The target is a nucleotidyltransferase domain-containing protein from Bacteroidota.

Target sequence: MLTFNHSGLLVPDNKIASTIQELENEFVSKIASIKRREIFEAYVKYNEDFKKVCNLDKLHQWIDGSYVTKKINPGDIDLLTFVDNSIVSQLGSKLDDFVYPKSELLYGVDAYIIEVYPENHPNNFRYRGDVAYWLDRFTKTRRIRGNKLSKGFLEIKS

Starting binder sequence: MTDQEWLNMFVKLDEGYSDGTEEEVIEEIREFAKAKGIDPDWLVSLARAFLEYRREKGYRFLN

Modelled complex:
């Protein structure tokens, strides 16, 4: 069950464990918006295509932006996908369709990839830096008239 | 270390780099590592690698 504050933002102001079913229930079924349904179906297609290209059974993602708020008609869905550095290295430009700007053009998904390096890897600091950067960004709204608000976002392993 | 502890550390490093006080922040990180039972030299080396990575990526934290 997801909890929102009076501004329509997720709480607590951190990553919130969720599922694709909960995403659909809370942000498509409970909000009267044709656009939200269209975006959700494009997101499902995005995930199917991503899994096929990477030969993965499951994806690990953070979902952010106005899509995971009470806003009636968000323009897109914002997300990160965590992918082993070895897979990213192997596939290279084959992942371009799944990252902004092509992901927005092809799927309506504002997406980036975090490369995962294990703790004992010499490049683990890249992973730690990326996680910190996006945690900072996903727990705040953008400034509107000088104001930013704290908020949560979804973590989905599907 | 938790994701929030990592974030707090990197935010302080970013502020210190902007202010020219990053070496003072590095010493605070060394003392934090000692208090946590973390190898201080390892955590400091990671902090320095992050400063280089941050410049490479153009990362800026929201304060």
């Amino acid at each position: 069950m997801l909890t929102f504050n009076h501004s329509g933002l997720l709480v607590p102001d951190n990553k919130i464990a969720s599922t694709i079913q909960e995403l659909e229930n809370e942000f498509v079924s409970k909000i009267a918006s044709i656009k939200r349904r269209e975006i959700f179906e494009a997101y499902v297609k995005y995930n199917e295509d991503f899994k096929k290209v990477c030969n993965l059974d499951k994806l690990h993602q953070w979902i952010d932006g106005s899509y995971v708020t009470k806003k009636i008609n968000p323009g897109d869905i914002d997300l990160l996908t965590f992918v082993d550095n070895s897979i990213v290295s192997q596939l290279g430009s084959k992942l371009d369709d799944f990252v902004y700007p092509k992901s927005e053009l092809l799927y309506g998904v504002d997406a980036y990839i975090i490369e995962v390096y294990p703790e004992n890897h010499p490049n683990n600091f890249r992973y730690r830096g990326d996680v910190a950067y996006w945690l900072d960004r996903f727990t705040k709204t953008r400034r509107i008239r000088g104001n930013k608000l704290s908020k949560g976002f979804l973590e989905i392993k599907s | 270390m938790t994701d929030q502890e990592w974030l707090n550390m990197f935010v302080k490093l970013d502020e210190g780099y902007s202010d020219g006080t990053e070496e003072e922040v590095i010493e605070e990180i060394r003392e934090f590592a000692k208090a946590k039972g973390i190898d201080p030299d390892w955590l400091v080396s990671l902090a320095r690698a992050f400063l280089e990575y941050r410049r490479e990526k153009g990362y800026r934290f929201l304060n």

All structures are predicted, and every binding outcome is computed from them rather than measured.

## Design 1: F50->K

The mutation evaluated is F50->K, and the result is predicted to bind far more loosely than the starting design. In the binder's third helix, F50 rests against target G129; with lysine there, the binder cannot be placed reliably. Glycine leaves backbone exposed, which probably suits a flat ring better than a charged chain. The start remains the working design.

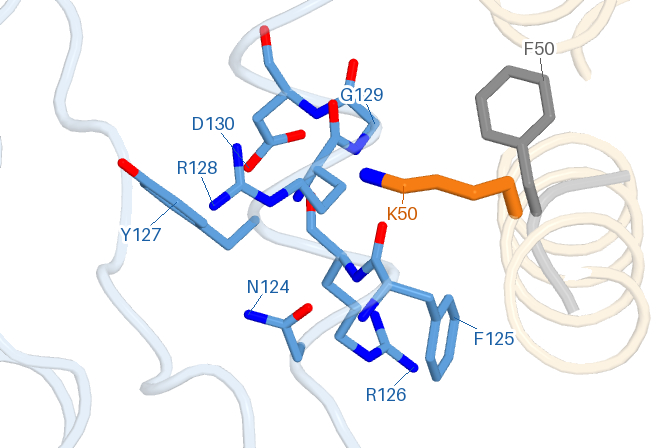
F50->K laid onto the earlier pose near target F125, G129 and D130, with the old side chain gray, the new one orange and target residues blue. Only one of the repeated predictions is pictured each time, with dashes for its possible hydrogen bonds; the text counts only contacts that most of the models share.

## Design 2: F50->T

With F50->T, the binder is expected to bind less tightly than the working design. Threonine only grazes target F125 and G129, and binder E56 loses its salt bridge to target R126. A short side chain apparently cannot fill the space the ring occupies, so F50 stays.

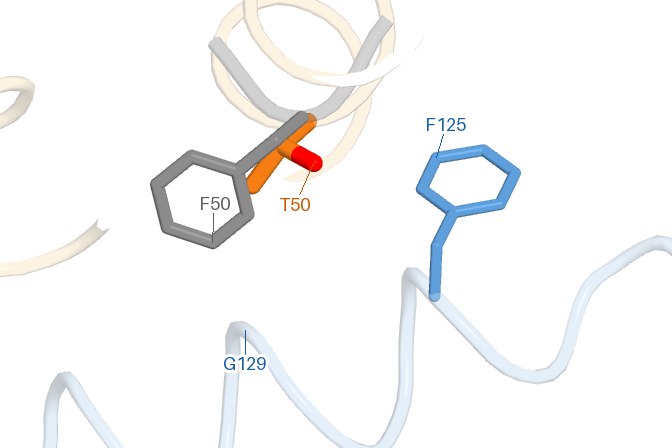
F50->T beside target F125 and G129, with the old binder laid onto the new pose.

## Design 3: L62->D

As for L62->D, predicted binding is essentially unaffected. This binder loop position keeps its backbone hydrogen bond to target D136 but trades packing against D136, R137 and K140 for a salt bridge to K148. Binder R60 also loses its backbone hydrogen bond to target R137. Gains and losses may cancel, and L62 is retained.

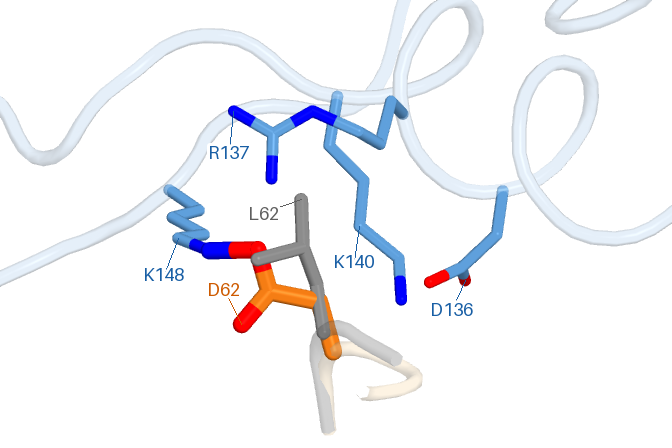
L62->D with target D136, R137, K140 and K148.

## Design 4: Y53->E

Y53->E, when placed in the working design, shifts predicted binding sharply for the worse. Binder Y53, in helix 3, lies against target F125, R126 and D130 and hydrogen-bonds to D130. The glutamate variant has no dependable pose, plausibly because it removes the ring and brings a negative charge toward that aspartate. It is set aside.

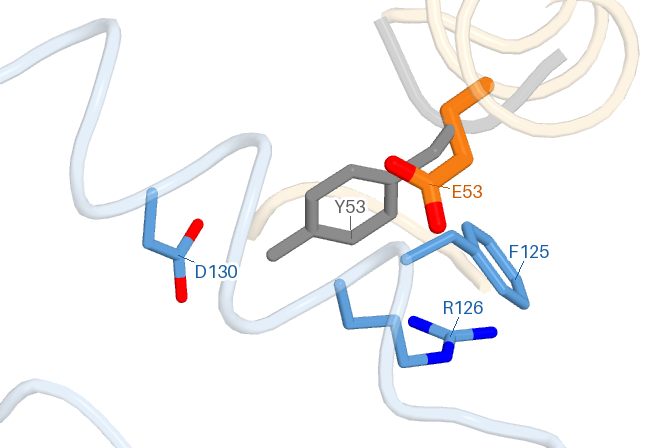
Y53->E laid onto the earlier pose, with target F125, R126 and D130.

## Design 5: E15->R

For binding to the target, E15->R is predicted to be beneficial. Binder E15, in helix 1, has no consistent target contact, whereas arginine forms a salt bridge with target D136. That pairing likely outweighs the nearby positive charge of target K140.

The pose also shifts. Binder F10 exchanges target A132 for F125, and binder V11 settles against A132 and D136, while binder D3 and L7 lose target K15 and D136, respectively. E15->R enters the working design.

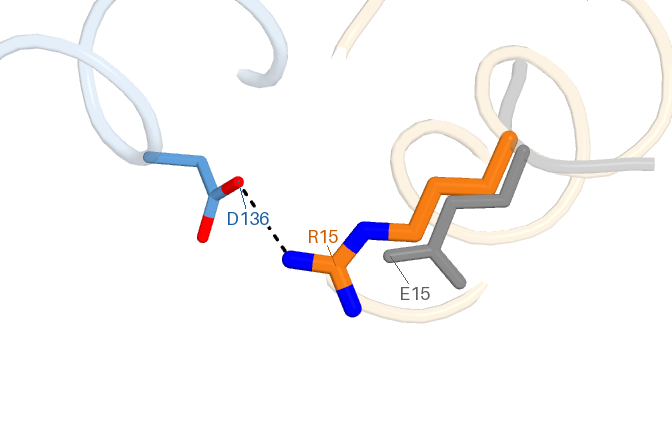
E15->R and target D136, with the old binder laid onto the new pose.

## Design 6: L7->F + R54->K

Consider L7->F + R54->K, which worsens modelled binding. In binder helix 1, phenylalanine extends the packing of position 7 from target A132 to L135 and D136. In helix 3, lysine loses both the hydrogen bond that R54 makes to the target G129 backbone and its salt bridge to D130. That loss may dominate, but the mutations are not tested separately. Neither is kept.

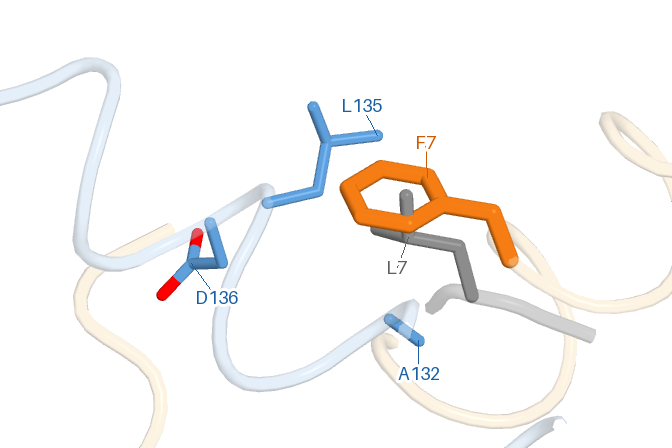
L7->F with target A132, L135 and D136.

## Design 7: F10->Y

Here F10->Y is evaluated, and it gives a looser predicted binder than the working design. The helix 1 ring still covers target F125, R128 and G129 and now adds A132, while binder Y59 gains a hydrogen bond to target D130. These contacts do not explain the decline. F10 stays.

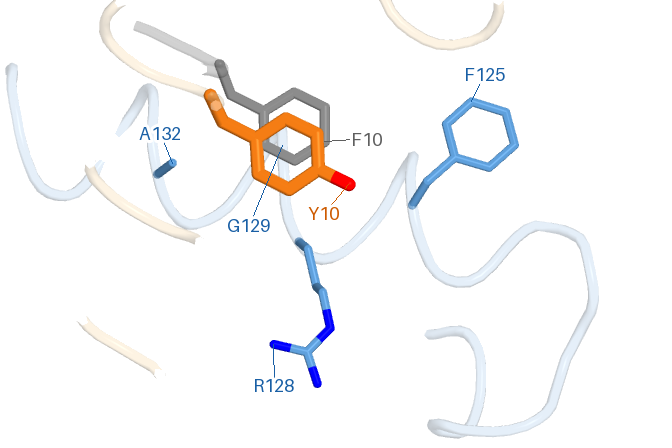
F10->Y with target F125, R128, G129 and A132.

## Design 8: Y53->S

With Y53->S, the binder is expected to bind much less tightly. Tyrosine packs against target R126 and D130 and hydrogen-bonds to the latter; serine yields no trustworthy placement. A hydroxyl alone seems insufficient without the reach and surface of a ring, and the mutation is dropped.

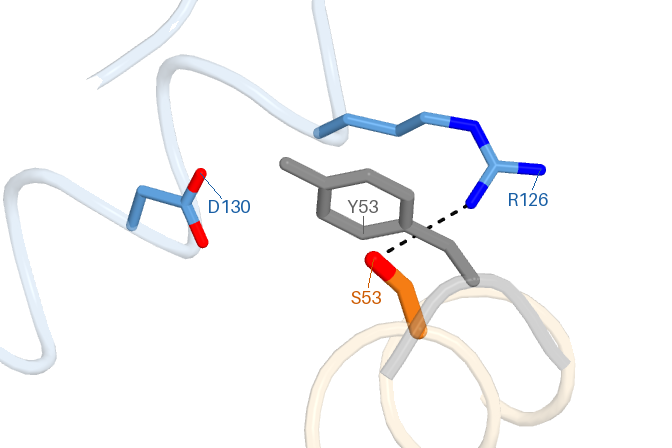
Y53->S with target R126 and D130.

## Design 9: F61->S

In the case of F61->S, predicted binding improves greatly. Neither residue contributes much direct contact: phenylalanine brushes target Y133, and serine brushes R137. The gains appear at neighboring binder loop residues, as Y59 packs against target Y133 and hydrogen-bonds to W134, and R60 packs against target R137. Removing a bulky, little-used ring may let the loop seat better. F61->S joins E15->R in the working design.

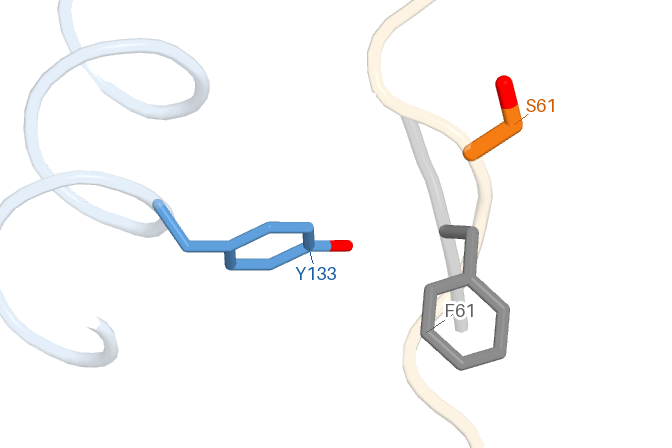
F61->S with target Y133.

## Design 10: Y59->V + N63->Y

Introduced into the working design, Y59->V + N63->Y causes a large unfavorable shift in computed binding. Binder Y59 contacts target Y112, D130, Y133 and W134, but valine reaches only Y133. At the binder's terminus, tyrosine loses the faint contacts of N63 with target R143 and K148, and binder R60 and L62 lose packing too. Removal of Y59 is the likelier cause, although it is not isolated here. Both mutations are discarded.

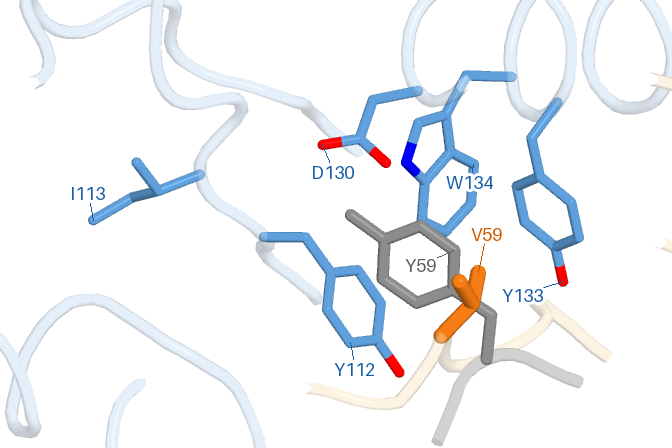
Y59->V with target Y112, I113, D130, Y133 and W134.

## Design 11: R54->E

For target binding, R54->E is predicted to be very harmful. The arginine's bonds to target D130 and the G129 backbone give way to a glancing contact with Y133, and binder R60 loses its backbone hydrogen bond to Y133. Repulsion between glutamate and target D130 is a reasonable explanation. New contacts, including a salt bridge from binder D14 to target R137, do not appear to compensate, and R54 is retained.

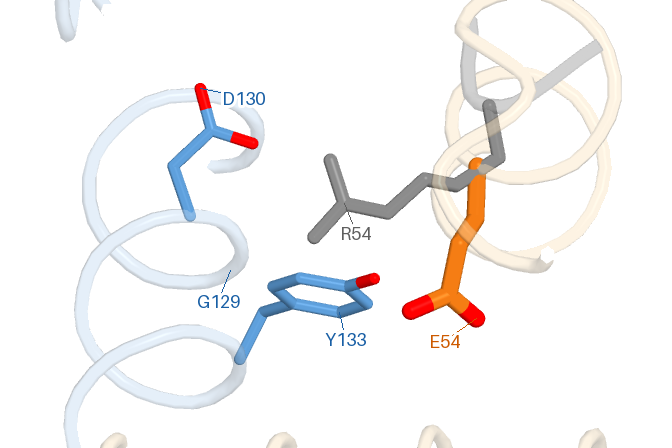
R54->E with target G129, D130 and Y133.

## Design 12: D14->N + Y53->H

Consider D14->N + Y53->H, which improves modelled binding. In binder helix 1, D14 only skims target G129 and Y133, whereas asparagine hydrogen-bonds to the G129 backbone and packs against Y133. Histidine preserves the tyrosine's packing with target R126 and D130 and its hydrogen bond to D130.

Nearby, binder F50 gains contact with target D130, and binder R54 trades its bonds to G129 and D130 for packing against Y133. An amide can donate a hydrogen bond where a carboxylate cannot, which may help, but neither mutation can be credited alone. Both enter the working design.

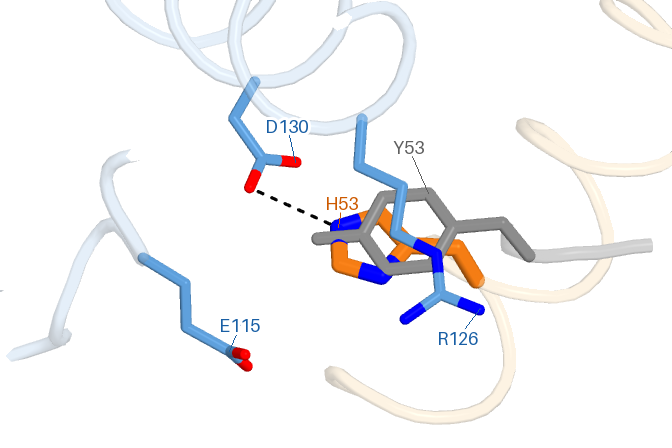
Y53->H with target E115, R126 and D130.

## Design 13: N14->K

The mutation under evaluation is N14->K, and the resulting binder is predicted to be far looser than the working design. Asparagine fits against target G129 and Y133, while the lysine variant finds no reliable pose. The site may be too confined for a long, charged chain. N14 stays.

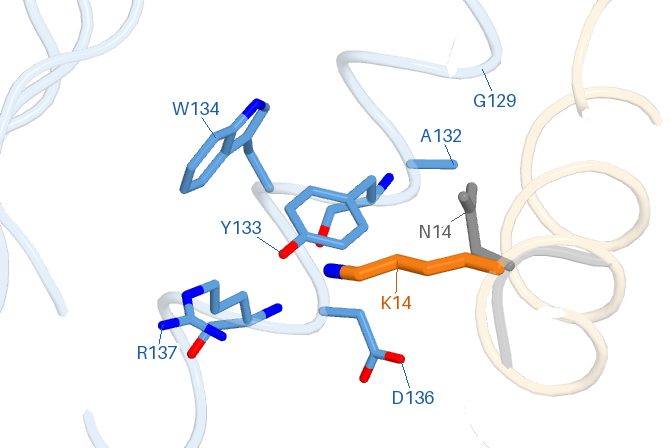
N14->K laid onto the earlier pose near target G129, A132, Y133 and D136.

## Design 14: R60->P

With R60->P, the binder is expected to bind about as tightly as before. Proline keeps this loop position's backbone hydrogen bond to target Y133 and its packing against R137, and adds Y112. It gives up a salt bridge to target D110 but also removes a positive charge near R137, so the effects may balance. The working design keeps R60.

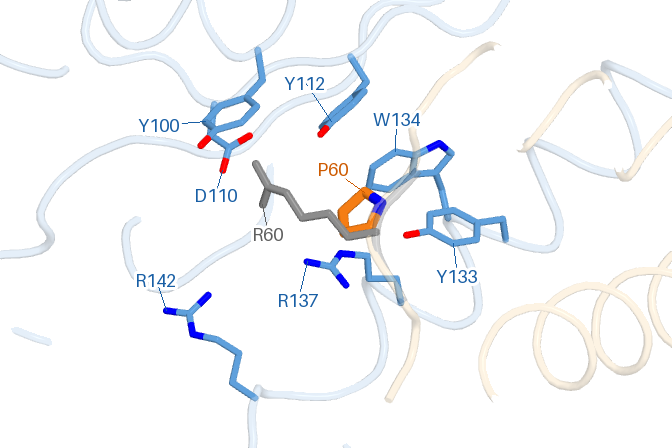
R60->P among target residues including D110, Y112, Y133 and R137.

## Design 15: N14->L

As for N14->L, predicted binding suffers severely, and no convincing pose emerges. Leucine is close to asparagine in size, but its side chain cannot hydrogen-bond to the target G129 backbone. Together with the lysine result and the tolerated starting aspartate, this suggests a need for a compact polar residue. N14 is retained.

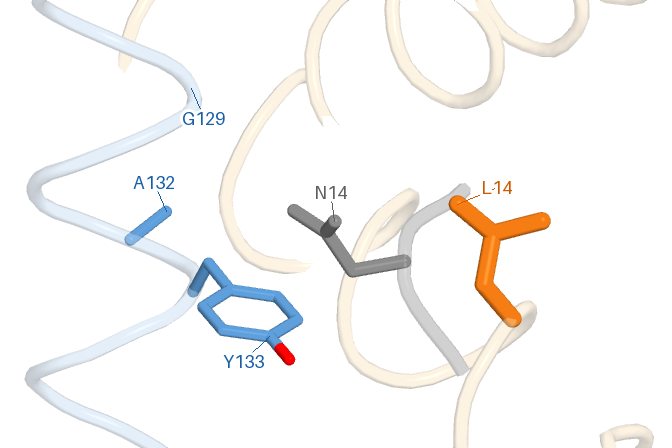
N14->L with target G129, A132 and Y133.

## Design 16: G58->N

G58->N, when placed in the working design, shifts computed binding unfavorably. The binder's loop glycine lightly touches target Y112, and asparagine makes no lasting contact. Binder K57 loses its hydrogen bond to the target I113 backbone, and binder F50 and Y59 stop packing against D130. Glycine may permit a turn that positions these neighbors, and it is kept.

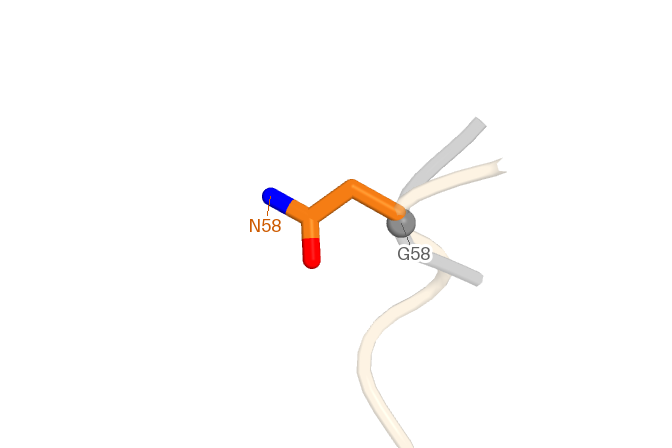
G58->N, with no target residue close enough to be drawn.

## Design 17: R15->K + H53->R

For binding to the target, R15->K + H53->R is predicted to be strongly detrimental. Lysine does not sustain the salt bridge from binder position 15 to target D136. Arginine at binder position 53 pairs with target D130 but approaches the positive R126. Binder N14 and K57 also lose their hydrogen bonds to the target backbone. Either mutation could be responsible, and neither is carried forward.

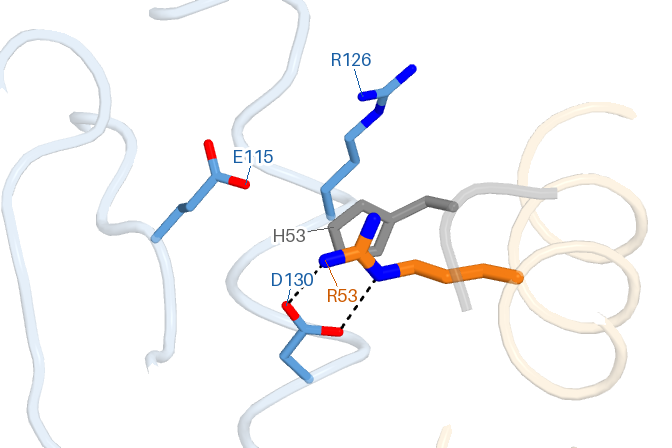
H53->R with target E115, R126 and D130.

## Design 18: Y59->K

Consider Y59->K, which weakens predicted binding. Binder Y59 nestles among target Y112, D130, Y133 and W134, with hydrogen bonds to D130 and W134; lysine holds none of these contacts. Binder K57 gains a salt bridge to target D130 but loses its bond to I113. A flexible, charged chain seems a poor match for this largely aromatic site, so Y59 stays.

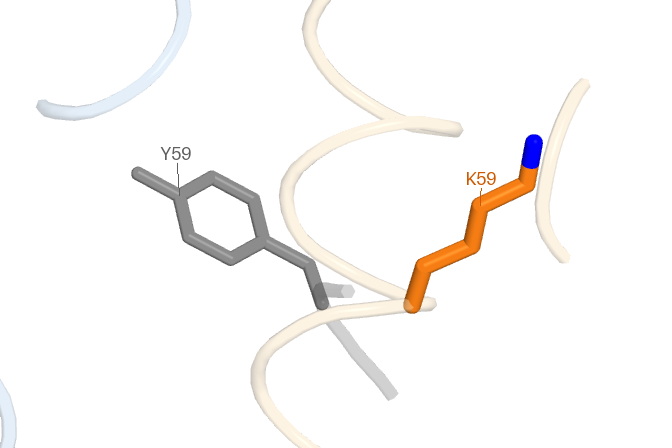
Y59->K with the old binder laid onto the new pose and no target residue near enough to be drawn.

## Design 19: Y59->I + R60->K

The pair evaluated is Y59->I + R60->K, and it yields a looser predicted binder than the working design. Isoleucine packs only against target Y133, and lysine merely grazes that residue, without the arginine's contacts to target D110 and R137. Binder S61 and L62 lose backbone hydrogen bonds to target R137 and K148. The other position 59 variants point to loss of the tyrosine, though R60->K may contribute. Neither is adopted.

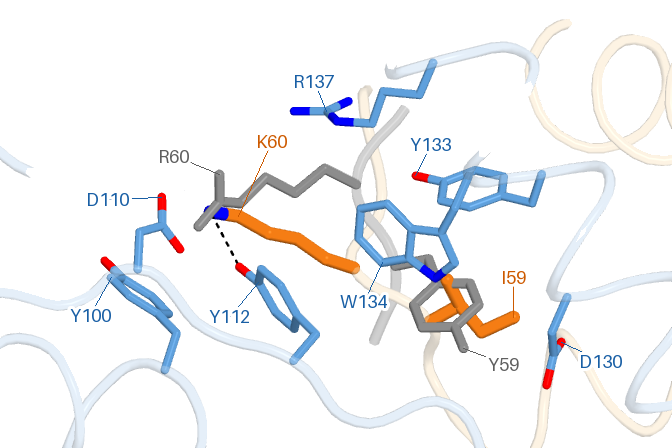
Y59->I + R60->K near target D110, Y112, D130, Y133, W134 and R137.

## The best design and what the predictions favor

The best overall is design 12, which carries D14->N + E15->R + Y53->H + F61->S and is predicted to bind far more tightly than the start, with a confidently modelled interface.

Final binder sequence: MTDQEWLNMFVKLNRGYSDGTEEEVIEEIREFAKAKGIDPDWLVSLARAFLEHRREKGYRSLN

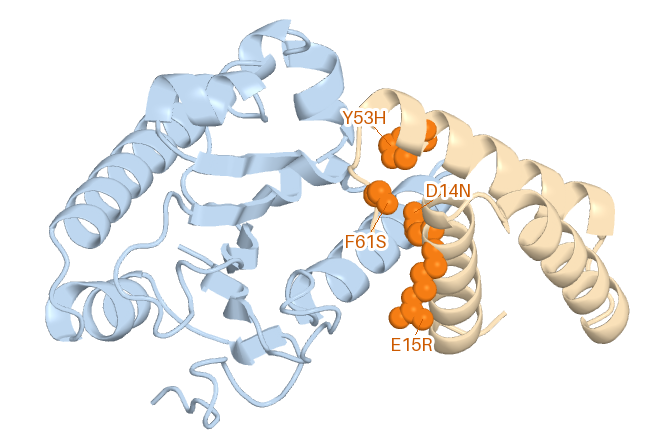
The whole final complex, with the target pale blue, the binder pale orange and side chains that differ from the start as orange spheres.

The predictions favor a binder that covers the target helix from F125 to R137 with two helices and a loop. Phenylalanines at binder positions 10 and 50 lie over target F125 and G129, flanked by the nonpolar binder residues W6, L7, V11, L46 and A49. Position 53 does best with a ring that can hydrogen-bond to target D130, either histidine or tyrosine. Position 14 suits a compact polar residue, with asparagine reaching the target G129 backbone, and position 15 suits an arginine paired with target D136. Arginine is also preferred at binder position 54.

In the binder loop, the predictions favor glycine at 58, serine over phenylalanine at 61, and tyrosine at 59 to meet target Y112, D130, Y133 and W134. Binder positions 60 and 62 each tolerate a substitution that preserves their backbone hydrogen bond.

The predictions disfavor lysine or threonine at binder position 50, glutamate or serine at 53, glutamate at 54, lysine or leucine at 14, tyrosine at 10, asparagine at 58, and loss of the ring at 59.